The target is a DUF1801 domain-containing protein from Maritimibacter.

Target sequence: MSMPDPHTEYLARLPADQCAALTALSARIRTRLPRAEACISYAMPAFRVTSSTGKPAIAAGFAAFTRHLGFYPFSGSIVPQLAPRLAKAGFKTSKSGVTFTPGHPLPDWALDDLIRLRLAEIG

Starting nanobody (VHH), numbered sequentially along the chain: QVQLVESGGGLVQSGDSLRLSCTASGRTFSSLRMGWYRQAPGKRRELVADILTKSMTIYADSVKGRFTISRDNTKDTVYLQMNSLKPEDTAVYYCNAIDFDDLEDYWGKGTQVTVSS

Predicted structure:
Amino acid sequence: MSMPDPHTEYLARLPADQCAALTALSARIRTRLPRAEACISYAMPAFRVTSSTGKPAIAAGFAAFTRHLGFYPFSGSIVPQLAPRLAKAGFKTSKSGVTFTPGHPLPDWALDDLIRLRLAEIG
Amino acid sequence: QVQLVESGGGLVQSGDSLRLSCTASGRTFSSLRMGWYRQAPGKRRELVADILTKSMTIYADSVKGRFTISRDNTKDTVYLQMNSLKPEDTAVYYCNAIDFDDLEDYWGKGTQVTVSS
Repeated sequence: MSMPDPHTEYLARLPADQCAALTALSARIRTRLPRAEACISYAMPAFRVTSSTGKPAIAAGFAAFTRHLGFYPFSGSIVPQLAPRLAKAGFKTSKSGVTFTPGHPLPDWALDDLIRLRLAEIG
Repeated sequence: QVQLVESGGGLVQSGDSLRLSCTASGRTFSSLRMGWYRQAPGKRRELVADILTKSMTIYADSVKGRFTISRDNTKDTVYLQMNSLKPEDTAVYYCNAIDFDDLEDYWGKGTQVTVSS
């Protein structure tokens, strides 16, 4: 019997629009992190990679909230670098996350840059 | 900063019920994801239950059907109702809060629950 994907139960409990949006986001993250291991970190679906020195690190995660969704590169130093461009594209940010909705998903450039900067931090 | 204070622990007998409370201060409670963890001697701390909204809850398999997590955002309090307690539920129970804006988690000091046979 295969072990369940650790994200499956989390996604299954969400409202349909949030489940669909985060399922799509998960696929977009997996394309950019093809060797990452799916896990739960900070009680959210997340993706663990191994650094060039063999240390595990979380490269990305996502979560659902009552009125929005969040993407988290697991760093307090990355989102602020992109915040002006994200704001121009209509996305609210915090120190560690980018807020979006099912109707306004993150554009490819944002996901590319957030993950690239996090991978550079990890090494 | 978020400060968490647990209460409601104690010594009970197998089959009894107990209700834990955790009051949070220092940040907007409704934006925090709240949870309960437990740690028995010699074991790792494990998730018991967590809650973001009434319909967005998670339970450990070992407590499903017996424990219920709930929150009252007007009192900044999360609860854990523990029914049909067993000796294996004996542990220190810790309240946990996650603030996603900073990706910080916060922990209470814990409250002891002891279930005698």

All structures and binding effects described here are computed, not measured.

## Trial 1: Positions 57 and 101

Thr57Asn + Asp101Glu is predicted to diminish binding relative to the starting design, which remains the template, the best design so far. In it, the backbone of the binder's Thr57 (CDR2) hydrogen-bonds to target Arg13, while binder Asp101 (CDR3) rests against target Ser94 and bonds through its backbone to Ser94 and Ser96. The variant has no reliable modelled placement, so its contacts are unknown.

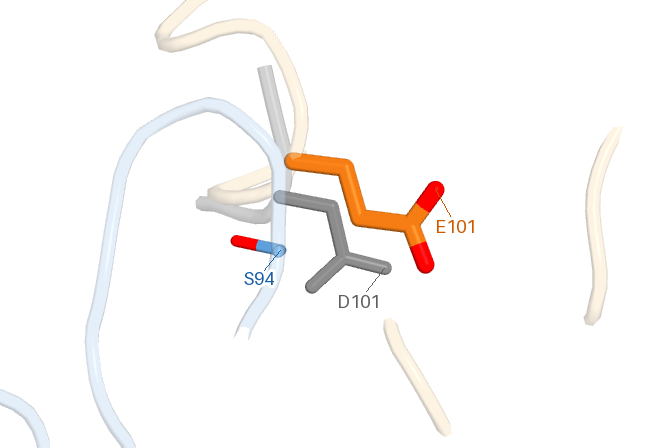
Asp101Glu beside target Ser94, with the old side chain gray, the new one orange and the target blue. Each close-up shows one of several predicted models, with close polar atoms joined by dashes; the text follows the consensus of the predictions, so the two can differ.

## Trial 2: Position 103

With Leu103Tyr in CDR3, predicted affinity falls. The template's leucine nestles among target Tyr42, Tyr72, Phe74 and Ser96, and its backbone hydrogen-bonds to Tyr42. The variant cannot be placed with confidence, but this largely aromatic site may lack room for a longer, rigid side chain.

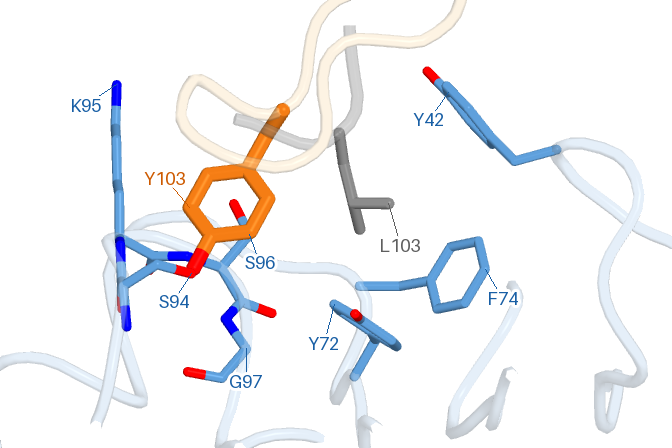
Leu103Tyr overlaid on the template's pose, among target Tyr42, Tyr72, Phe74 and Ser96.

## Trial 3: Positions 58, 98 and 100

Predicted affinity is lower for Ile58Glu + Ile98Val + Phe100Val. In the template's CDR3, Ile98 lies against target Tyr42, and Phe100 against target Met44, Phe65 and Tyr72. Binder Ile58, in CDR2, only grazes target Arg13. The smaller valines probably give up hydrophobic packing, although the new arrangement is uncertain and the three effects cannot be separated.

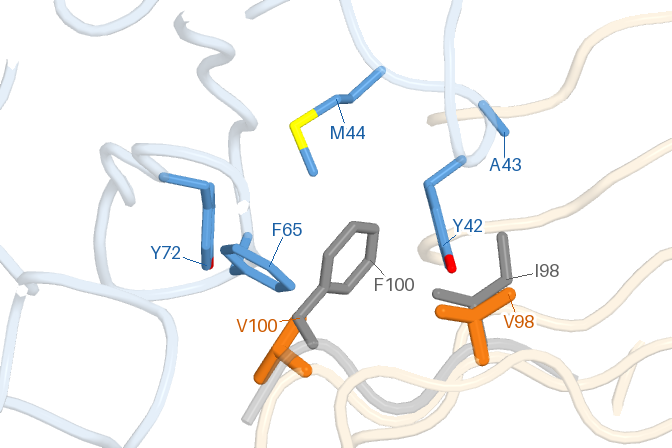
Phe100Val + Ile98Val overlaid on the template's pose, with target Tyr42, Met44, Phe65 and Tyr72.

## Trial 4: Positions 56 and 100

Met56Asn + Phe100Val is predicted to diminish binding. A short amide replaces the CDR2 methionine that touches target Ala64, and binder position 100 again loses its ring. No dependable complex emerges. Valine at 100 is common to this trial and the previous one, which makes it a suspect, though neither isolates it.

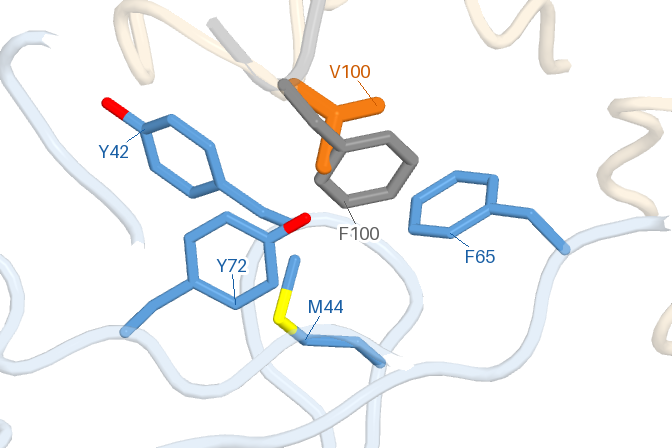
Phe100Val with target Tyr42, Met44, Phe65 and Tyr72.

## Trial 5: Positions 52 and 103

After Leu52Ile + Leu103Ser, predicted affinity falls. The binder's Leu52, in CDR2, leans on target Phe65, and isoleucine moves its branch point toward the backbone. Serine offers little of the nonpolar surface that Leu103 presents to the target's aromatic rings. Either could loosen the fit, but the variant's contacts are unresolved.

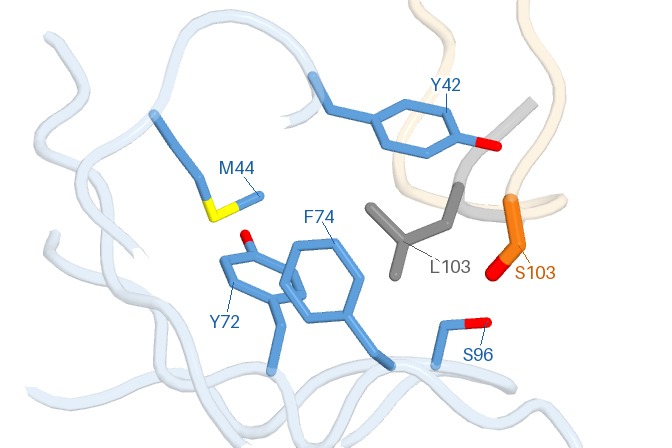
Leu103Ser overlaid on the template's pose, with target Tyr42, Tyr72, Phe74 and Ser96.

## Trial 6: Positions 52, 102 and 103

For Leu52Ile + Asp102Trp + Leu103Ile, predicted affinity is lower. The template's Asp102, in CDR3, hydrogen-bonds through its backbone to target Ser96. Tryptophan adds bulk and removes a charge there, while both packing leucines change shape. Without a trustworthy model of the complex, the cause stays open.

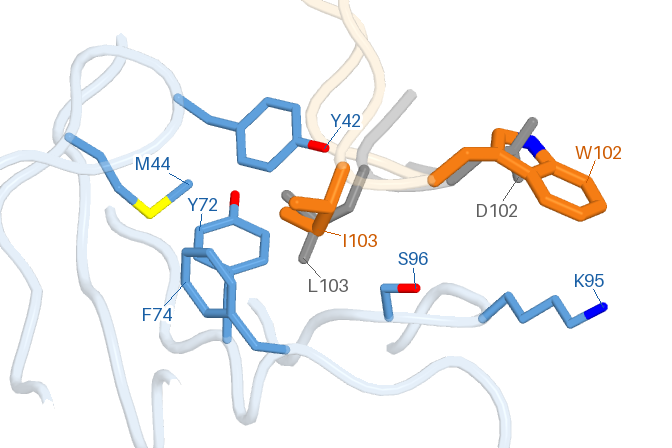
Leu103Ile + Asp102Trp near target Tyr42, Phe74, Lys95 and Ser96.

## Trial 7: Position 100

Phe100Trp leaves predicted affinity about the same, and the template is kept. Tryptophan preserves the packing against target Met44, Phe65 and Tyr72, reaches Ala63, and hydrogen-bonds to the backbone of Tyr42. Elsewhere, binder Ile58 gains contact with target Arg13 and the bonds of binder Asp101 rearrange. However, binder Asp102 loses its bond to target Ser96, and binder Leu103 its contact with target Tyr72. The gains and losses may cancel.

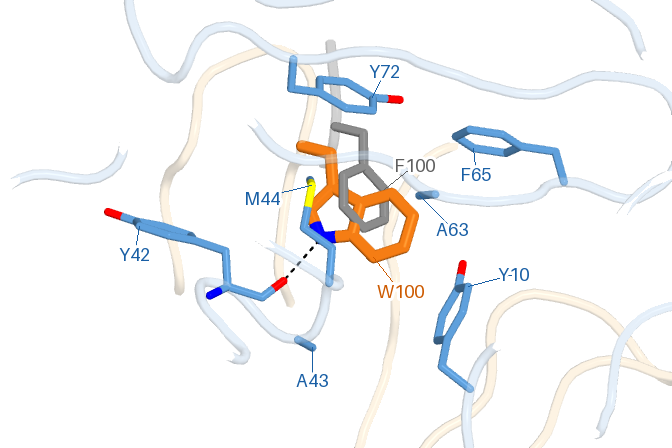
Phe100Trp among target Tyr42, Met44, Ala63, Phe65 and Tyr72.

## Trial 8: Positions 52 and 53

The CDR2 pair Leu52Lys + Thr53Ser is predicted to diminish binding. The template's Leu52 sits against target Phe65, whereas its Thr53 scarcely reaches target Thr66. Putting a charge into a nonpolar contact is a plausible cause, but the replacements come together and the variant's position is uncertain.

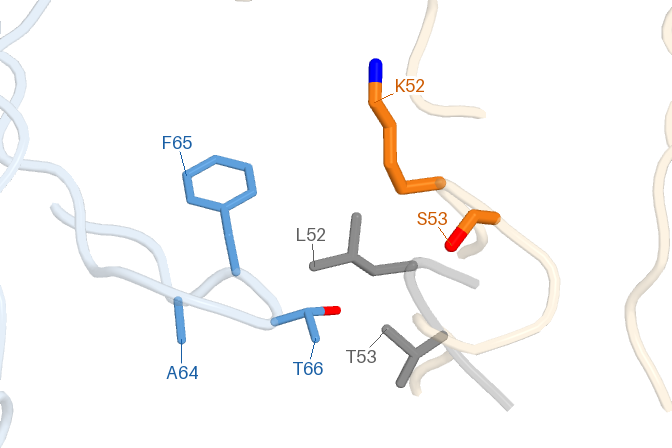
Leu52Lys + Thr53Ser beside target Ala64, Phe65 and Thr66.

## Trial 9: Position 101

Predicted affinity falls with Asp101Gln. The aspartate's hydrogen bonds to target Ser94 and Ser96 use its backbone, which glutamine also has, yet no convincing complex results. The short side chain may fit better against Ser94 or help shape the binder's loop. That would also agree with trial 1, where glutamate keeps the charge but adds length.

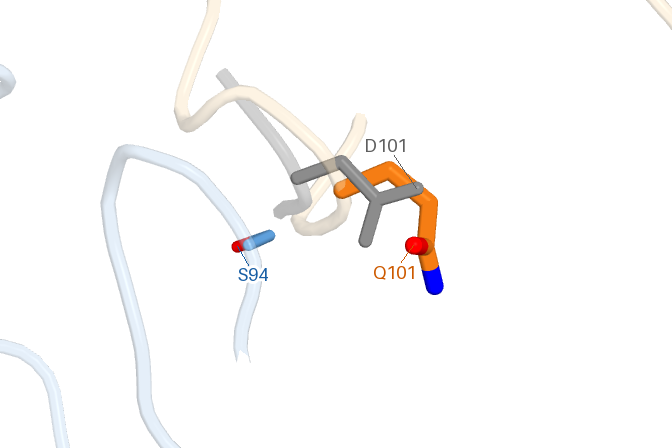
Asp101Gln next to target Ser94.

## Trial 10: Position 100

With Phe100Glu, predicted affinity is lower. A carboxylate replaces the ring that lies among target Met44, Phe65 and Tyr72. The new contacts cannot be established, but moving a charge out of water is costly, and this hydrophobic patch probably offers little in return.

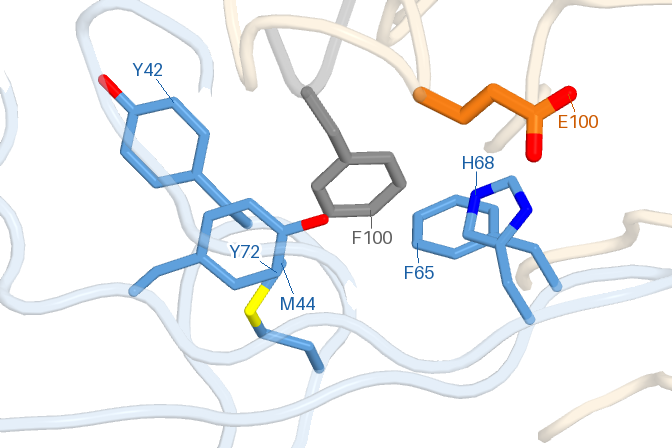
Phe100Glu with target Met44, Phe65, His68 and Tyr72.

## Trial 11: Positions 50, 52 and 57

Asp50His + Leu52Asn + Thr57Val, all in CDR2, is predicted to diminish binding. The template's Asp50 brushes target Ala43, its Leu52 meets target Phe65, and its Thr57 backbone bonds to target Arg13. A polar asparagine may suit the phenyl ring less well than leucine, though there is no reliable structure to show which replacement matters.

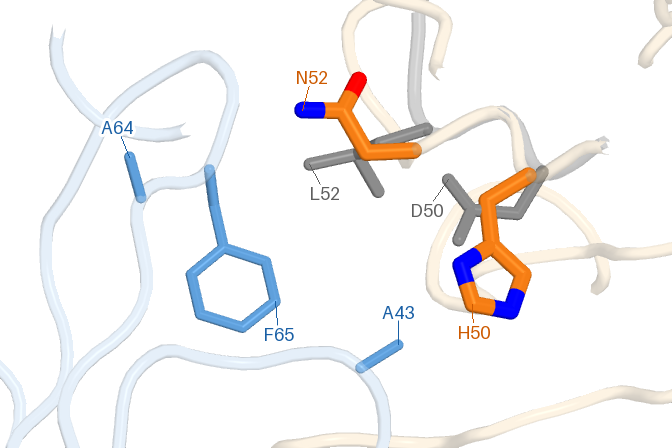
Leu52Asn + Asp50His overlaid on the template's pose, with target Ala43, Ala64 and Phe65.

## Trial 12: Position 100

Phe100Tyr is predicted to boost binding greatly, and the variant becomes the template. Tyrosine keeps the ring's contacts with target Met44, Phe65 and Tyr72, adds packing against Tyr42, and hydrogen-bonds to that residue's backbone. The only contact lost is between binder Leu103 and target Ser96.

Tryptophan also bonds to the Tyr42 backbone without a net benefit, so the bond alone is not the explanation. Tyrosine probably succeeds by supplying it from a ring of the size that already fits.

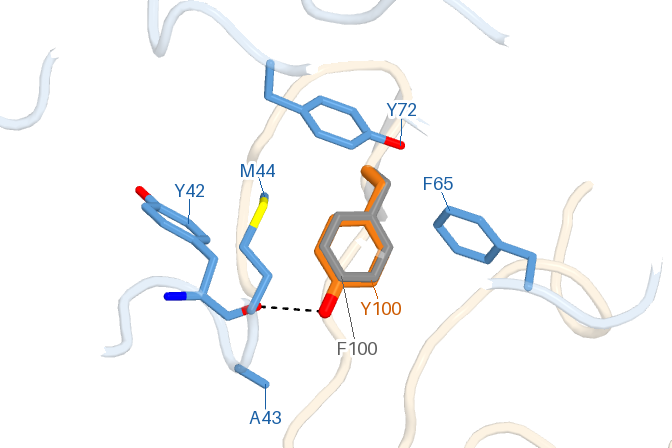
Phe100Tyr among target Tyr42, Met44, Phe65 and Tyr72.

## Trial 13: Positions 57 and 58

Predicted affinity rises with Thr57Ile + Ile58Asn, and both replacements are carried forward. In the Tyr100 template, these CDR2 positions only skim target Arg13. Now the Ile57 backbone and the Asn58 side chain both hydrogen-bond to it, and binder Arg33 (CDR1) settles against target Ala43. An amide oxygen is a natural partner for arginine, but neither replacement can be credited alone.

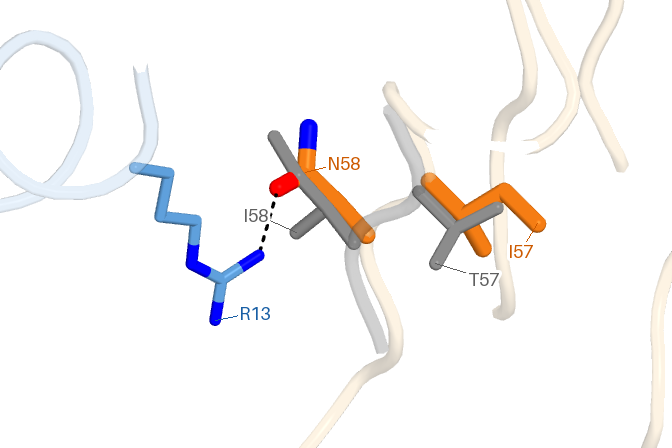
Ile58Asn + Thr57Ile beside target Arg13.

## Trial 14: Position 102

With Asp102Glu, predicted affinity falls sharply. The template's aspartate bonds to target Ser96 through its backbone, and the variant has no well-defined placement. That contact does not explain so large an effect from one extra methylene group. Aspartate often stabilizes tight turns, and may do so in this CDR3.

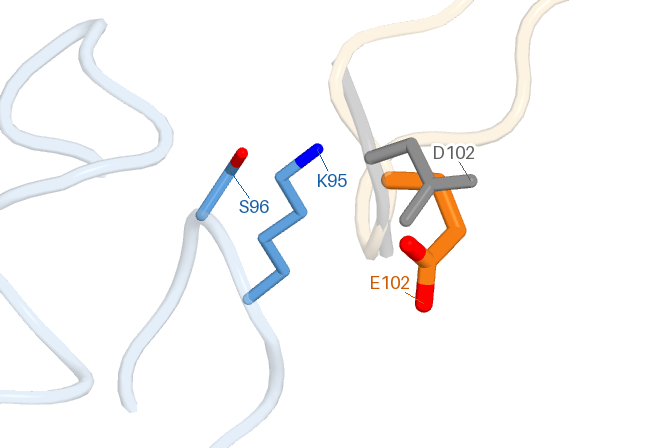
Asp102Glu overlaid on the template's pose, near target Lys95 and Ser96.

## Trial 15: Positions 57 and 58

Predicted affinity is much lower for Ile57Phe + Asn58Lys. Both positions lose their hydrogen bonds to target Arg13. Binder Phe57 finds no lasting contact, and Lys58 lies against the arginine, bringing like charges together. The whole binder shifts, so that its Arg33 leaves target Ala43 and its Leu52 and Met56 leave target Phe65. A local mismatch appears to spread across the interface.

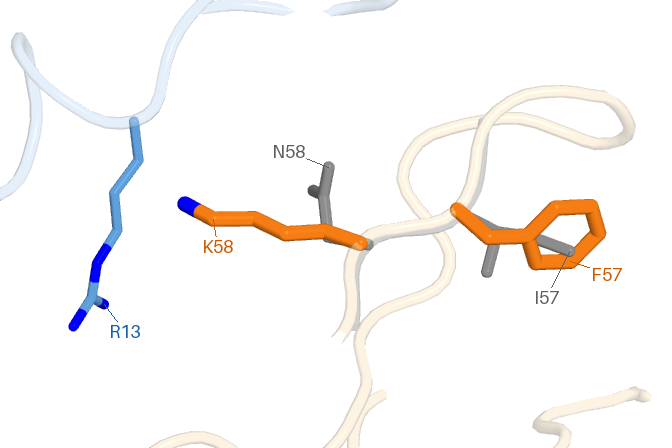
Asn58Lys + Ile57Phe near target Arg13, with the old binder overlaid on the new pose.

## Trial 16: Positions 30, 31 and 56

Ser30Glu + Ser31Asp + Met56Leu is predicted to boost binding, and all three enter the template. Neither CDR1 serine holds a steady contact, whereas Asp31 rests on target Phe65 and Glu30 just reaches target Thr66. Binder position 56 trades Phe65 for target Tyr10 and Leu14, hydrophobic partners well suited to leucine. Binder Thr53 also gains contact with Phe65, while binder Asp105 loses its packing against target Tyr42. The benefit may come from this wider coverage, but belongs to the set as a whole.

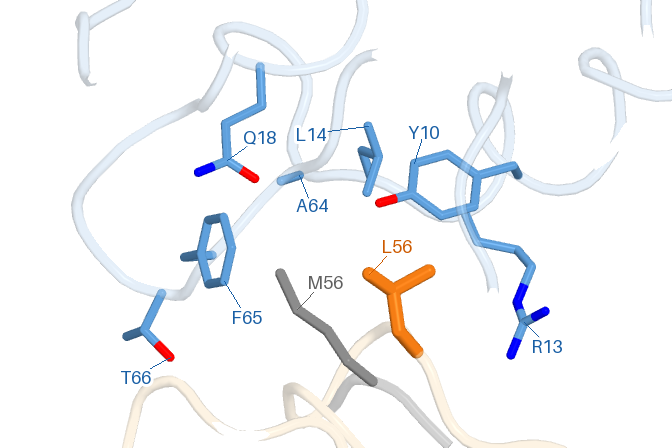
Met56Leu with target Tyr10, Leu14, Ala64 and Phe65.

## Trial 17: Positions 100 and 103

After Tyr100Arg + Leu103Phe, predicted affinity falls steeply. Both template residues hydrogen-bond to target Tyr42, and between them they cover target Met44, Phe65, Tyr72 and Phe74. The variant cannot be positioned reliably. A charge at 100 and a ring at 103 recall trials 10 and 2, so both may contribute.

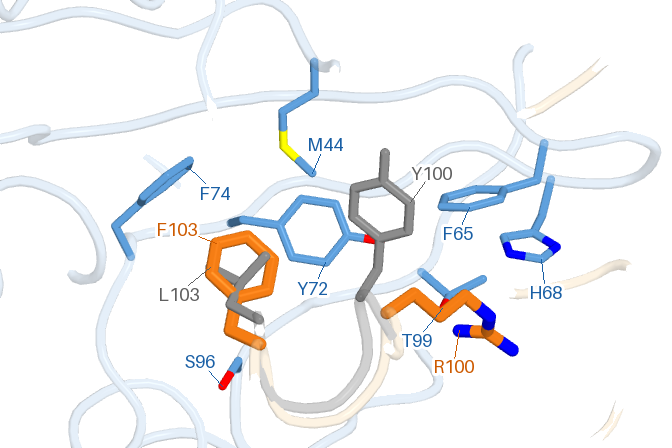
Tyr100Arg + Leu103Phe among target Met44, Phe65, Tyr72 and Phe74.

## Trial 18: Positions 57, 103 and 105

Ile57Glu + Leu103Ser + Asp105Leu is predicted to diminish binding greatly. Binder Glu57 keeps the backbone bond to target Arg13, and Leu105 in CDR3 turns a glancing contact with target Tyr42 into packing. Binder Ser103 hydrogen-bonds to target Ser96, but gives up the leucine's packing against Tyr42, Phe74 and Ser96 and its bond to Tyr42. Nearby, binder Asp101 gains a bond to target Ser94 and loses one to Lys95. The new contacts probably cannot make up for the missing leucine, although its effect is not isolated.

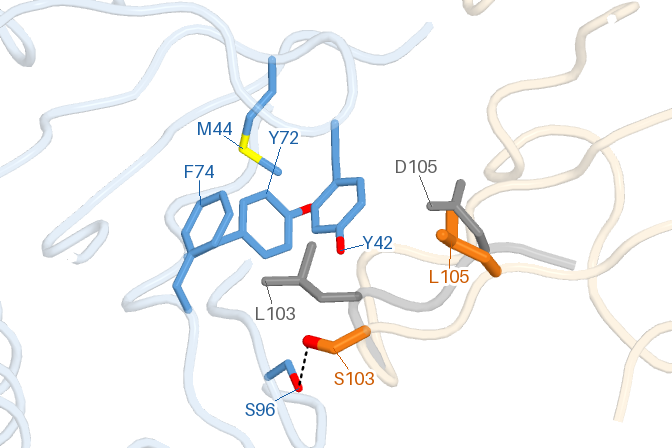
Leu103Ser + Asp105Leu with target Tyr42, Phe74 and Ser96.

## Trial 19: Position 31

Predicted affinity is lower with Asp31Tyr, so the template keeps its aspartate. This CDR1 residue lies against target Phe65, whereas tyrosine contacts target His68 instead. The ring may be too large for the original spot, and its new partner seems not to compensate.

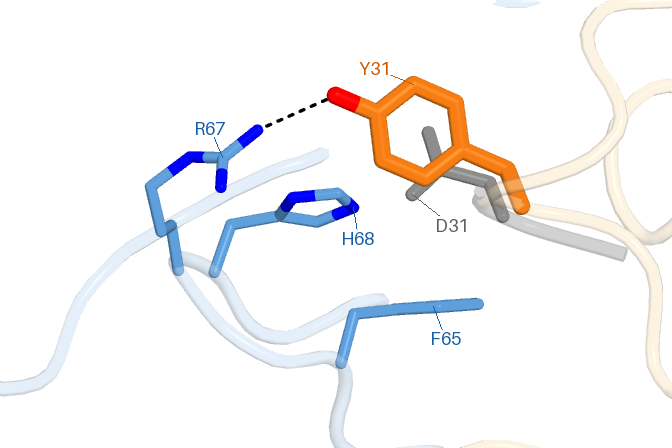
Asp31Tyr beside target Phe65, Arg67 and His68.

## The resulting design

The best design is the template from trial 16, carrying Ser30Glu + Ser31Asp + Met56Leu + Thr57Ile + Ile58Asn + Phe100Tyr. Its predicted affinity is much higher than that of the starting nanobody, and its interface is modelled with confidence.

Final sequence: QVQLVESGGGLVQSGDSLRLSCTASGRTFEDLRMGWYRQAPGKRRELVADILTKSLINYADSVKGRFTISRDNTKDTVYLQMNSLKPEDTAVYYCNAIDYDDLEDYWGKGTQVTVSS

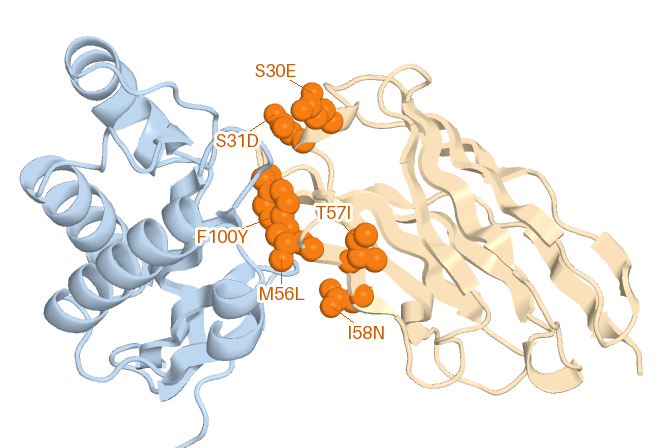
The final complex, with the target pale blue, the binder pale orange and the side chains that differ from the start as orange spheres.

The predictions favor a binder anchored by CDR3 positions 100 and 103. At 100 they prefer tyrosine, with its ring against target Met44, Phe65 and Tyr72 and its hydroxyl bonded to the Tyr42 backbone. At 103 they prefer leucine, against target Tyr42 and Phe74. Between these anchors, short aspartates are favored at 101 and 102, beside the target loop from Ser94 to Ser96.

Around this core, the favored binder meets target Phe65 with Asp31, Leu52 and Thr53, reaches target Tyr10 and Leu14 with a hydrophobic Leu56, and offers target Arg13 hydrogen bonds from its CDR2 backbone and Asn58. Most of these outer preferences rest on combined replacements and are less certain.

The predictions argue against small or charged side chains at 100, aromatic or small polar ones at 103, longer ones at 101 and 102, and tyrosine at 31. More tentatively, they discourage replacing binder Leu52 or placing a positive charge next to target Arg13.